# Mutating a nanobody against a Tenacibaculum helix-turn-helix protein

The target is an HTH crp-type domain-containing protein from an unclassified Tenacibaculum, possibly a single domain of it. The binder is a 125-residue nanobody. All structures and effects on binding here are computed predictions, plausible but unmeasured.

Target sequence: MDKRLFEYLKLYTQKKNTNVIKLSHNELSKEIGTTREVISKILKQFELSGIVKLQFKQIELCKTDAYLE

Starting design: QVQLQESGGGLVQPGGSLRLSCAASGFTLSNYIVGWFRQAPGKEREFVAASWVSKGLTNYADSVKGRFTISTDNAKNTVYLQMNSLNSGDTAVYYCAAVDDGEYSDDDEEGMKYWGQGTQVTVSS

The two are predicted to dock like this:
Amino acid sequence: MDKRLFEYLKLYTQKKNTNVIKLSHNELSKEIGTTREVISKILKQFELSGIVKLQFKQIELCKTDAYLE
Amino acid sequence: QVQLQESGGGLVQPGGSLRLSCAASGFTLSNYIVGWFRQAPGKEREFVAASWVSKGLTNYADSVKGRFTISTDNAKNTVYLQMNSLNSGDTAVYYCAAVDDGEYSDDDEEGMKYWGQGTQVTVSS
Repeated sequence: MDKRLFEYLKLYTQKKNTNVIKLSHNELSKEIGTTREVISKILKQFELSGIVKLQFKQIELCKTDAYLE
Repeated sequence: QVQLQESGGGLVQPGGSLRLSCAASGFTLSNYIVGWFRQAPGKEREFVAASWVSKGLTNYADSVKGRFTISTDNAKNTVYLQMNSLNSGDTAVYYCAAVDDGEYSDDDEEGMKYWGQGTQVTVSS
């Protein structure tokens, strides 16, 4: 699940030519095929690892070449 | 047992000010997102302001930006909402709410886990 979310965020930033994702956690859960709670937990894990920064209503992808095992 | 208790509501004249307090018990605010919401009669509850305490970030609804200020006192485990330049559109029951910042979702009301009982603010016309 973590890898699937990371690849989705990476593709989003490439297609939109931006490092800022303005998709809701609920929208991401629908795209990935999981619950909002799971998305929120994974995004927190990404933040602790320095992959993203979380702000109100915003996700910033900080490492585009990172991969979680 | 996480509890939130609002206080400081009351009757105020248009153009006046009030400060609401939200005292927290059962958790430490420094690891939480704390927000204020309000519900006017016949309307749905709406977002007012939030503080992401650990990050020092704040967010405000457009209708209150510039008039309301959210702040925290970690020593007292209390969040405040300073409301200035009040008008009749601010009449509502005001609620504080909180969620662990590790459980943050970008869904304002539905992302909150703990709710206070509410305090009435009435701006006389």

Numbering runs sequentially along each chain, not by an antibody scheme.

In the starting design, binder I33 from CDR1, A50, W52, L57 and N59 from CDR2, and Y104 from CDR3 gather around target F56, a loop residue. Binder K55 forms a salt bridge with target E47 and a hydrogen bond to the backbone of target L54. In CDR3, Y104, S105 and D106 lie against target H25, while D108 and K113 pair with target K57 and E37, respectively.

Each round mutates the incumbent, the best design so far.

## Round 1: V53I/G102L

The V53I/G102L variant is predicted to bind the target better. Binder position 53, in CDR2, has no stable target contact with either side chain. In CDR3, G102 grazes target S40 and K44, and L102 makes no lasting contact. The contacts do not explain the gain, and neither mutation can be credited alone. Both are carried forward in the new incumbent.

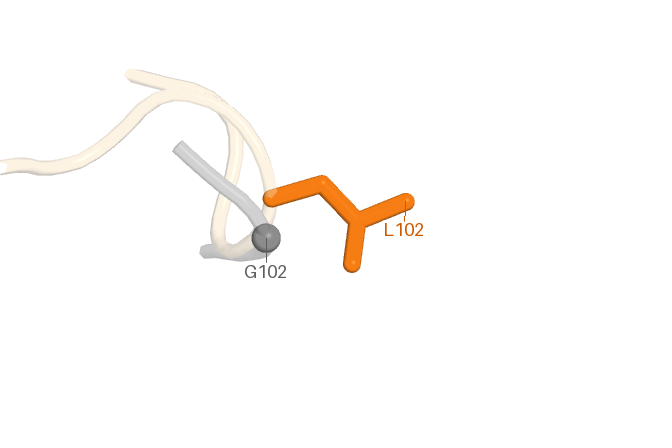
G102L, with the old binder laid onto the new pose, the old residue gray and the new orange; target residues, otherwise blue, are too distant to draw. Dashes in these pictures mark polar contacts in a single prediction; the text follows the consensus of the predictions, so the two can differ.

## Round 2: D106N/E110N

Variant D106N/E110N gives a large predicted affinity loss. In the incumbent's CDR3, D106 rests against target S24 and H25, hydrogen-bonds to the H25 backbone and forms a salt bridge with target R36, while E110 only brushes target F56. The variant cannot be placed reliably. Losing the charge at 106 is a likely cause, though the mutations are not separated.

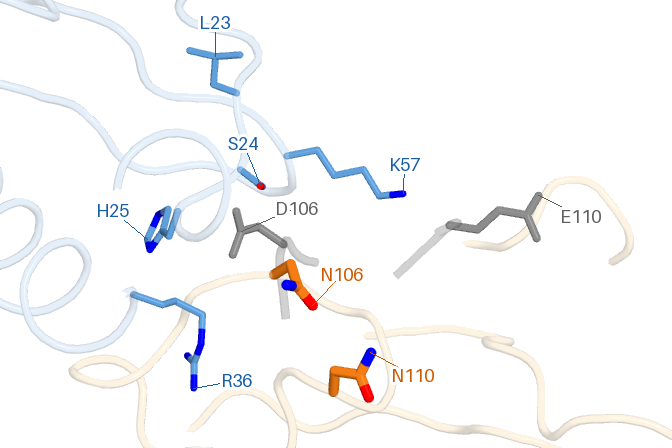
D106N/E110N with target L23, S24, H25, R36 and K57.

## Round 3: Y104S

Within the binder, the Y104S change sharply decreases predicted affinity. The CDR3 tyrosine lies against target F56 and hydrogen-bonds to the backbone of target K57. With serine, no dependable pose emerges. Serine keeps a hydroxyl, but it has no ring and probably cannot reach the same partners.

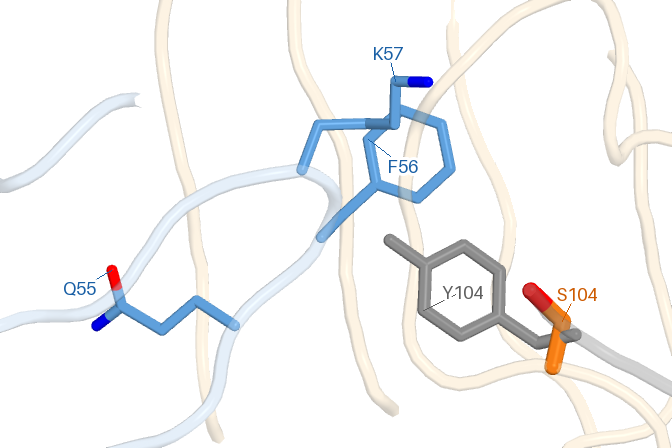
Y104S laid onto the earlier pose, with target Q55, F56 and K57.

## Round 4: L57F

L57F seems to diminish computed affinity. In the incumbent, this CDR2 leucine sits against target K53 and Q55. Phenylalanine meets target Q55 and F56 instead, and the backbone of binder S105 gains a hydrogen bond to target H25. Despite these new contacts, the ring may fit this surface less well, and leucine stays.

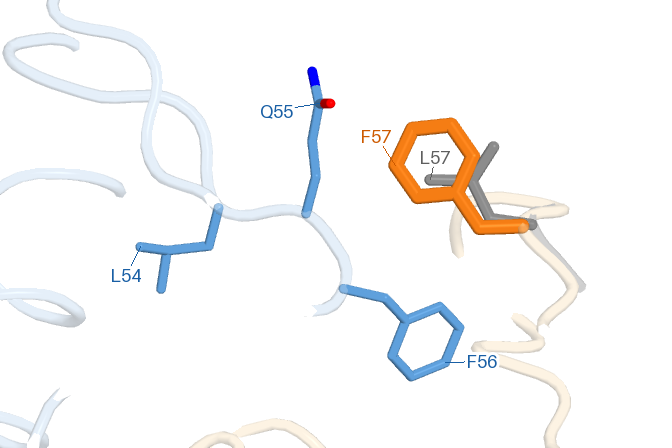
L57F with target L54, Q55 and F56, the old binder laid onto the new pose.

## Round 5: Y104F/D106T

The CDR3 double mutation Y104F/D106T greatly weakens predicted binding. Phenylalanine could still cover target F56 but has no hydroxyl to offer the backbone of target K57, and threonine cannot form the salt bridge to target R36. The modelled complex is uncertain, and either mutation or both could be responsible.

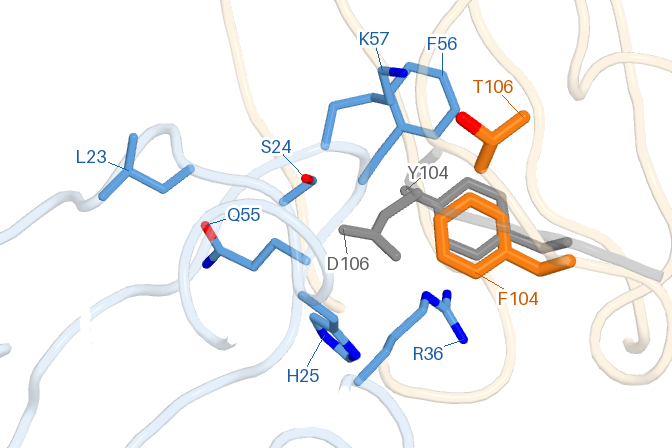
Y104F/D106T on the earlier pose, with target L23, S24, H25, R36, Q55, F56 and K57.

## Round 6: I33V/Y104R

Put simply, I33V/Y104R is expected to make this binder stick much less tightly. Binder I33 and Y104 both touch target F56 in the incumbent. Valine shortens the first, and arginine replaces the second with a flexible, charged chain. No reliable pose results, perhaps because the pocket around target F56 is disrupted.

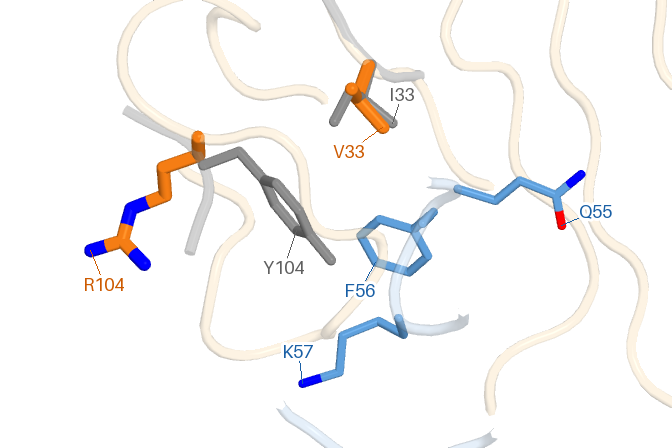
I33V/Y104R on the earlier pose, with target Q55, F56 and K57.

## Round 7: D106Y/D107T

The D106Y/D107T variant is predicted to bind far worse. Both CDR3 aspartates form salt bridges with target R36 in the incumbent, and D107 also hydrogen-bonds to target S24. The variant's position on the target is unresolved. Removing both charges while adding a bulky ring plausibly spoils the fit to this polar patch.

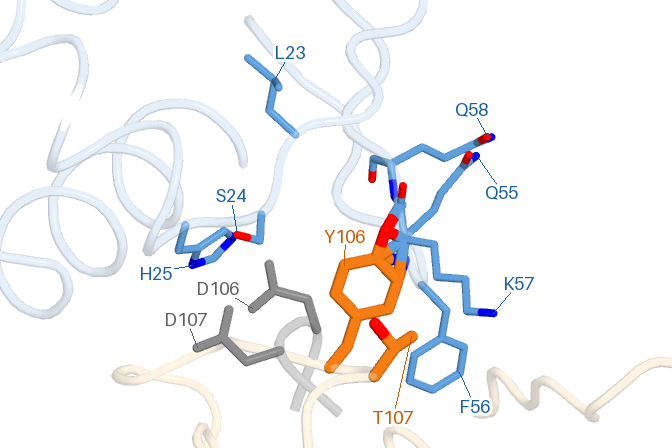
D106Y/D107T with target L23 to H25 and Q55 to Q58.

## Round 8: L57M

Variant L57M shows a predicted affinity loss. Like phenylalanine at this CDR2 position, methionine keeps contact with target Q55 and trades target K53 for F56. A rigid ring and a flexible chain both fall short, which suggests that leucine's compact, branched shape matters beyond its hydrophobicity.

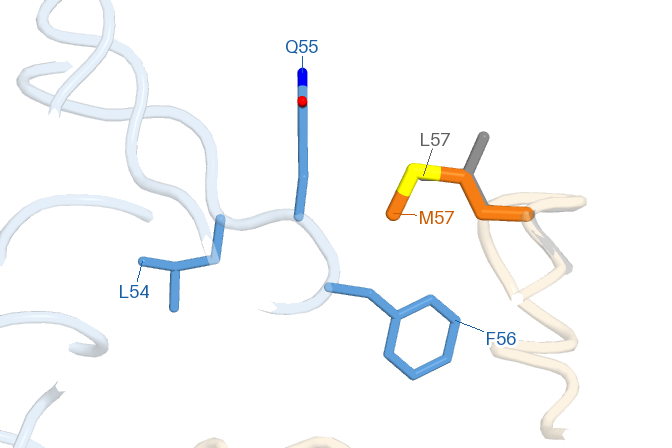
L57M with target L54, Q55 and F56, the old binder laid onto the new pose.

## Round 9: D106L

Within the binder, the D106L change greatly decreases computed affinity, and no trustworthy pose is found. Leucine branches as aspartate does, but its side chain can neither pair with target R36 nor hydrogen-bond to the backbone of target H25. Replacing D106 alone is enough for a large loss, which points to its carboxylate.

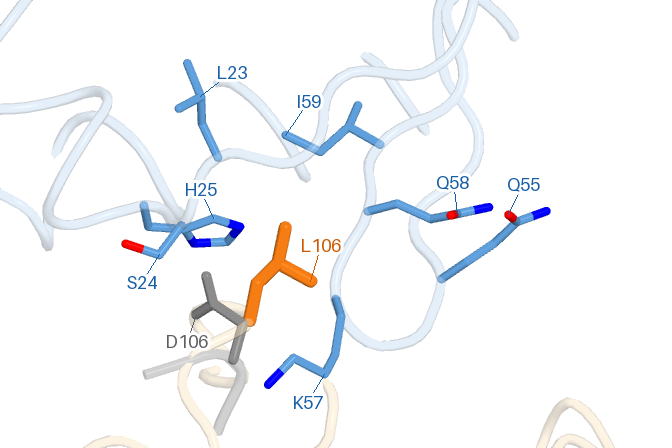
D106L with target L23, S24, H25, Q55, K57, Q58 and I59.

## Round 10: D108W

D108W seems to diminish predicted affinity severely. In the incumbent, this CDR3 residue hydrogen-bonds to target K57 through its own backbone, which tryptophan could in principle also do. That contact therefore does not explain why the variant lacks a clear pose. The added bulk or lost charge may disturb the loop.

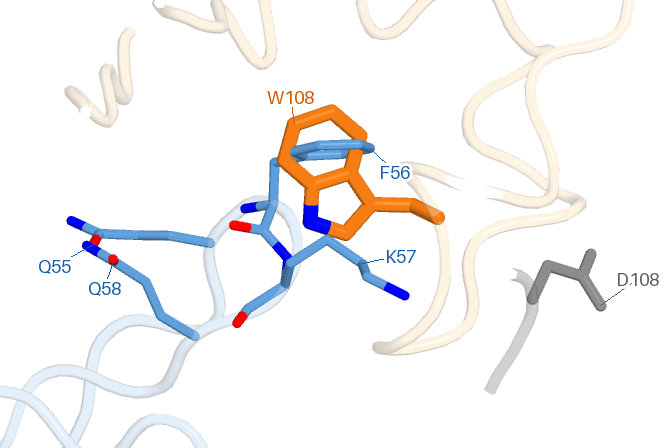
D108W on the earlier pose, with target Q55, F56, K57 and Q58.

## Round 11: I33L/Y104H

Spanning CDR1 and CDR3, I33L/Y104H strongly weakens modelled binding. Both original residues border target F56, and the variant has no settled placement. Leucine moves the branch point at 33, while histidine offers a smaller, more polar ring that may not reach the backbone of target K57. Their separate effects are unknown.

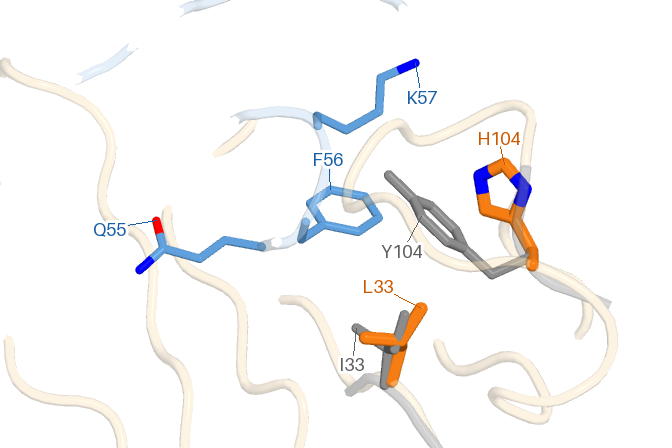
I33L/Y104H on the earlier pose, with target Q55, F56 and K57.

## Round 12: S105L

Put simply, S105L is predicted to make this binder stick less tightly. The CDR3 serine only skims target R36. Leucine lies against target R36 and E37, and its backbone hydrogen-bonds to target H25, but the backbone of binder D106 loses its bond to target K57. A nonpolar group beside charged residues may be poor compensation.

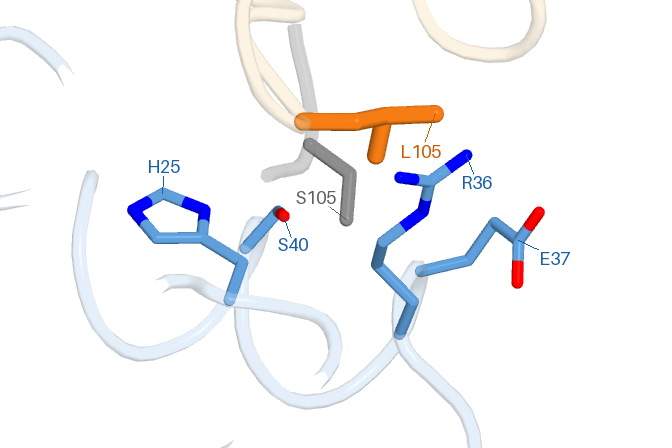
S105L with target H25, R36, E37 and S40, the old binder laid onto the new pose.

## Round 13: S105I

The S105I variant is expected to bind far worse. Serine's light contact with target R36 gives way to a complex too uncertain to interpret. Isoleucine branches next to the backbone, which may crowd CDR3 more than leucine does.

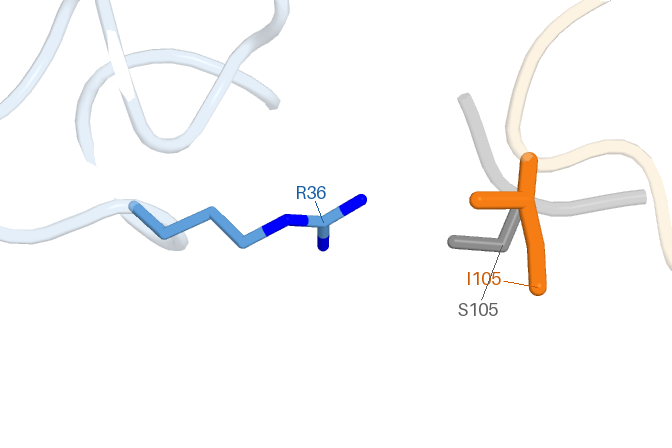
S105I on the earlier pose, with target R36.

## Round 14: Y104R

Variant Y104R brings a large predicted affinity loss, with no credible pose. Arginine removes the ring that lies against target F56 and puts a positive charge near target K57, and either could hurt. This mutation could thus account for round 6 by itself, leaving the effect of I33V unknown.

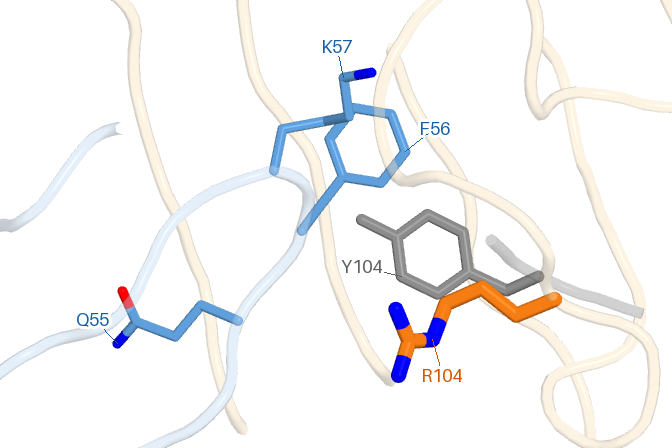
Y104R on the earlier pose, with target Q55, F56 and K57.

## Round 15: A50F

Within the binder, the A50F change steeply decreases predicted affinity. This CDR2 alanine already touches target F56 with just a methyl group. A phenyl ring probably fills the space that the target's ring needs, which would explain why the variant cannot be seated with confidence.

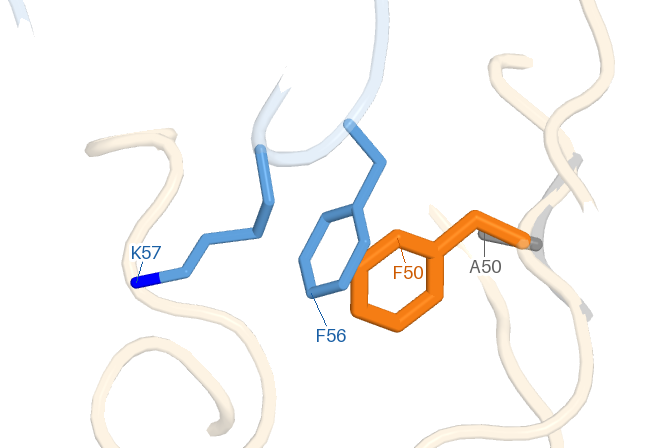
A50F on the earlier pose, with target F56 and K57.

## Round 16: I33L/Y104N

I33L/Y104N seems to diminish computed affinity greatly, leaving the binding geometry undefined. Both mutations alter binder residues that touch target F56. Asparagine can form hydrogen bonds but lacks tyrosine's ring and reach. That fits the other losses at 104, although I33L may contribute.

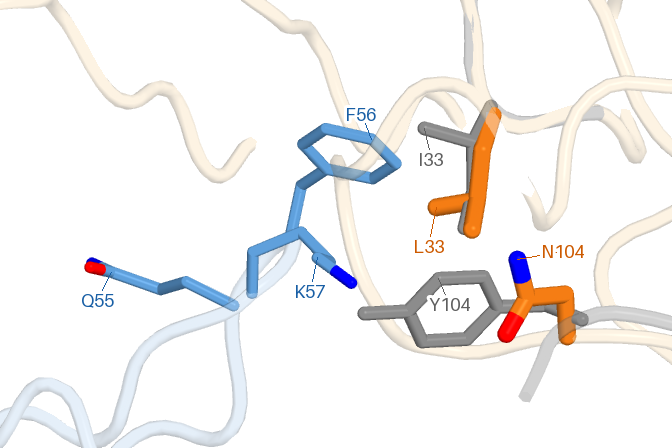
I33L/Y104N on the earlier pose, with target Q55, F56 and K57.

## Round 17: D107V

The CDR3 mutation D107V strengthens predicted binding. Aspartate hydrogen-bonds to target S24 and pairs with target R36, whereas valine joins the group around target F56. Binder L102 now meets target K44, and binder S105 gains backbone and side-chain hydrogen bonds to target R36. The backbone of binder D106 loses its bond to target K57.

Extra nonpolar cover for target F56, with serine taking up target R36, plausibly outweighs the lost salt bridge. This variant becomes the incumbent.

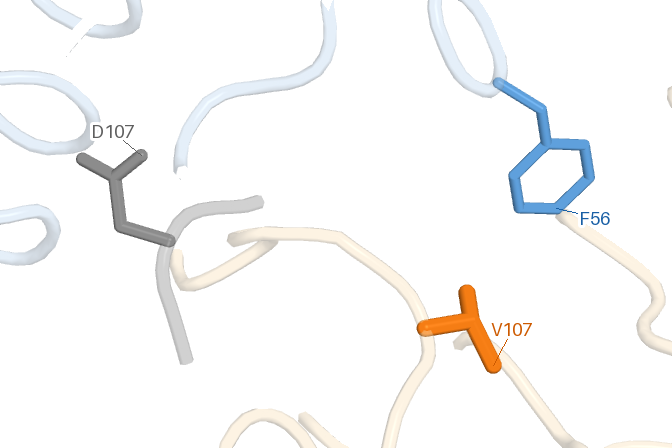
D107V with target F56, the old binder laid onto the new pose.

## Round 18: E103Y

Put simply, E103Y is expected to make this binder stick more tightly. Neither residue at this CDR3 position holds a persistent target contact. Elsewhere, binder E110 comes to rest against target R36, and binder L102 leaves target K44. No direct contact explains the gain, which may reflect a shift in the loop. E103Y joins the incumbent.

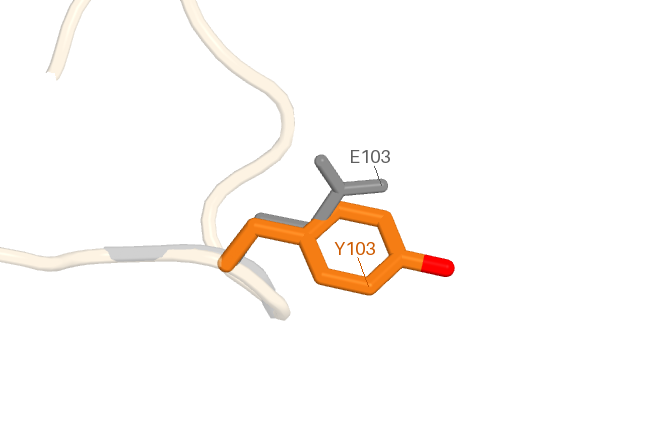
E103Y, with no target residue near enough to draw.

## Round 19: S105N

The S105N variant is predicted to bind far worse. In the incumbent, this CDR3 serine hydrogen-bonds to target R36 and S40, and its backbone also bonds to R36. Asparagine makes only glancing contact with target H25, R36 and S40. Binder Y104 also loses its bond to the backbone of target K57, and binder E110 no longer rests against target R36. The larger amide apparently displaces the loop, and serine stays.

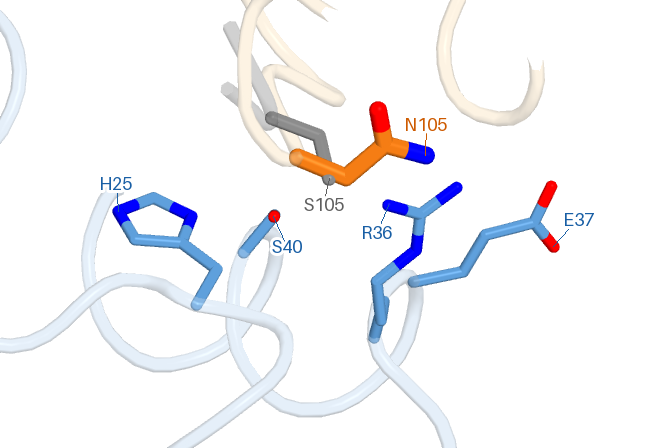
S105N with target H25, R36, E37 and S40.

## The final design and what the target wants

The best design is the round 18 incumbent, V53I/G102L/E103Y/D107V. It is predicted to bind far better than the start, and its interface is modelled with confidence.

Final sequence: QVQLQESGGGLVQPGGSLRLSCAASGFTLSNYIVGWFRQAPGKEREFVAASWISKGLTNYADSVKGRFTISTDNAKNTVYLQMNSLNSGDTAVYYCAAVDDLYYSDVDEEGMKYWGQGTQVTVSS

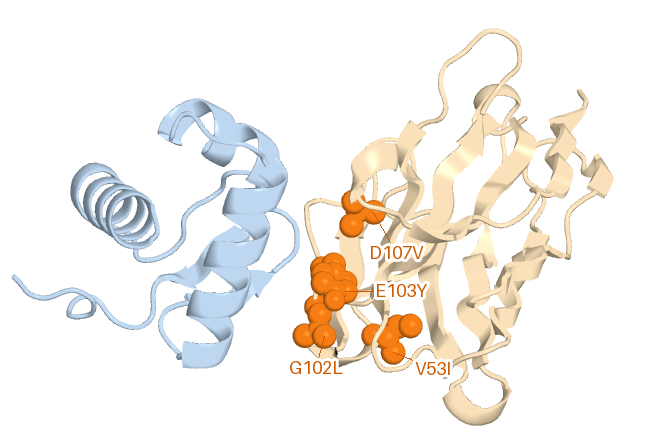
The whole final complex, with the target pale blue, the binder pale orange and side chains that differ from the start as orange spheres.

The predictions favor a close-fitting, mostly nonpolar pocket around target F56, built from binder I33, A50, W52, L57, N59, Y104 and V107. They prefer a small side chain at 50, leucine at 57 and valine over aspartate at 107. At 104 they favor tyrosine, which both covers target F56 and reaches the backbone of target K57. Binder W52 and N59, like K55 with its salt bridge to target E47, are never varied, and I33 is never varied alone, so their requirements are less certain.

Around target S24, H25, N26, R36 and S40, the predictions favor short polar side chains: serine at binder 105 for hydrogen bonds, and aspartate at 106 to engage the target backbone and R36. Binder D108 and E110 also form salt bridges with that arginine in the final model. Positions without stable target contacts are worth exploring too, as V53I/G102L and E103Y suggest.

The predictions disfavor large aromatics at binder 50 or 108, phenylalanine or methionine at 57, larger residues at 105, and replacing Y104 or D106.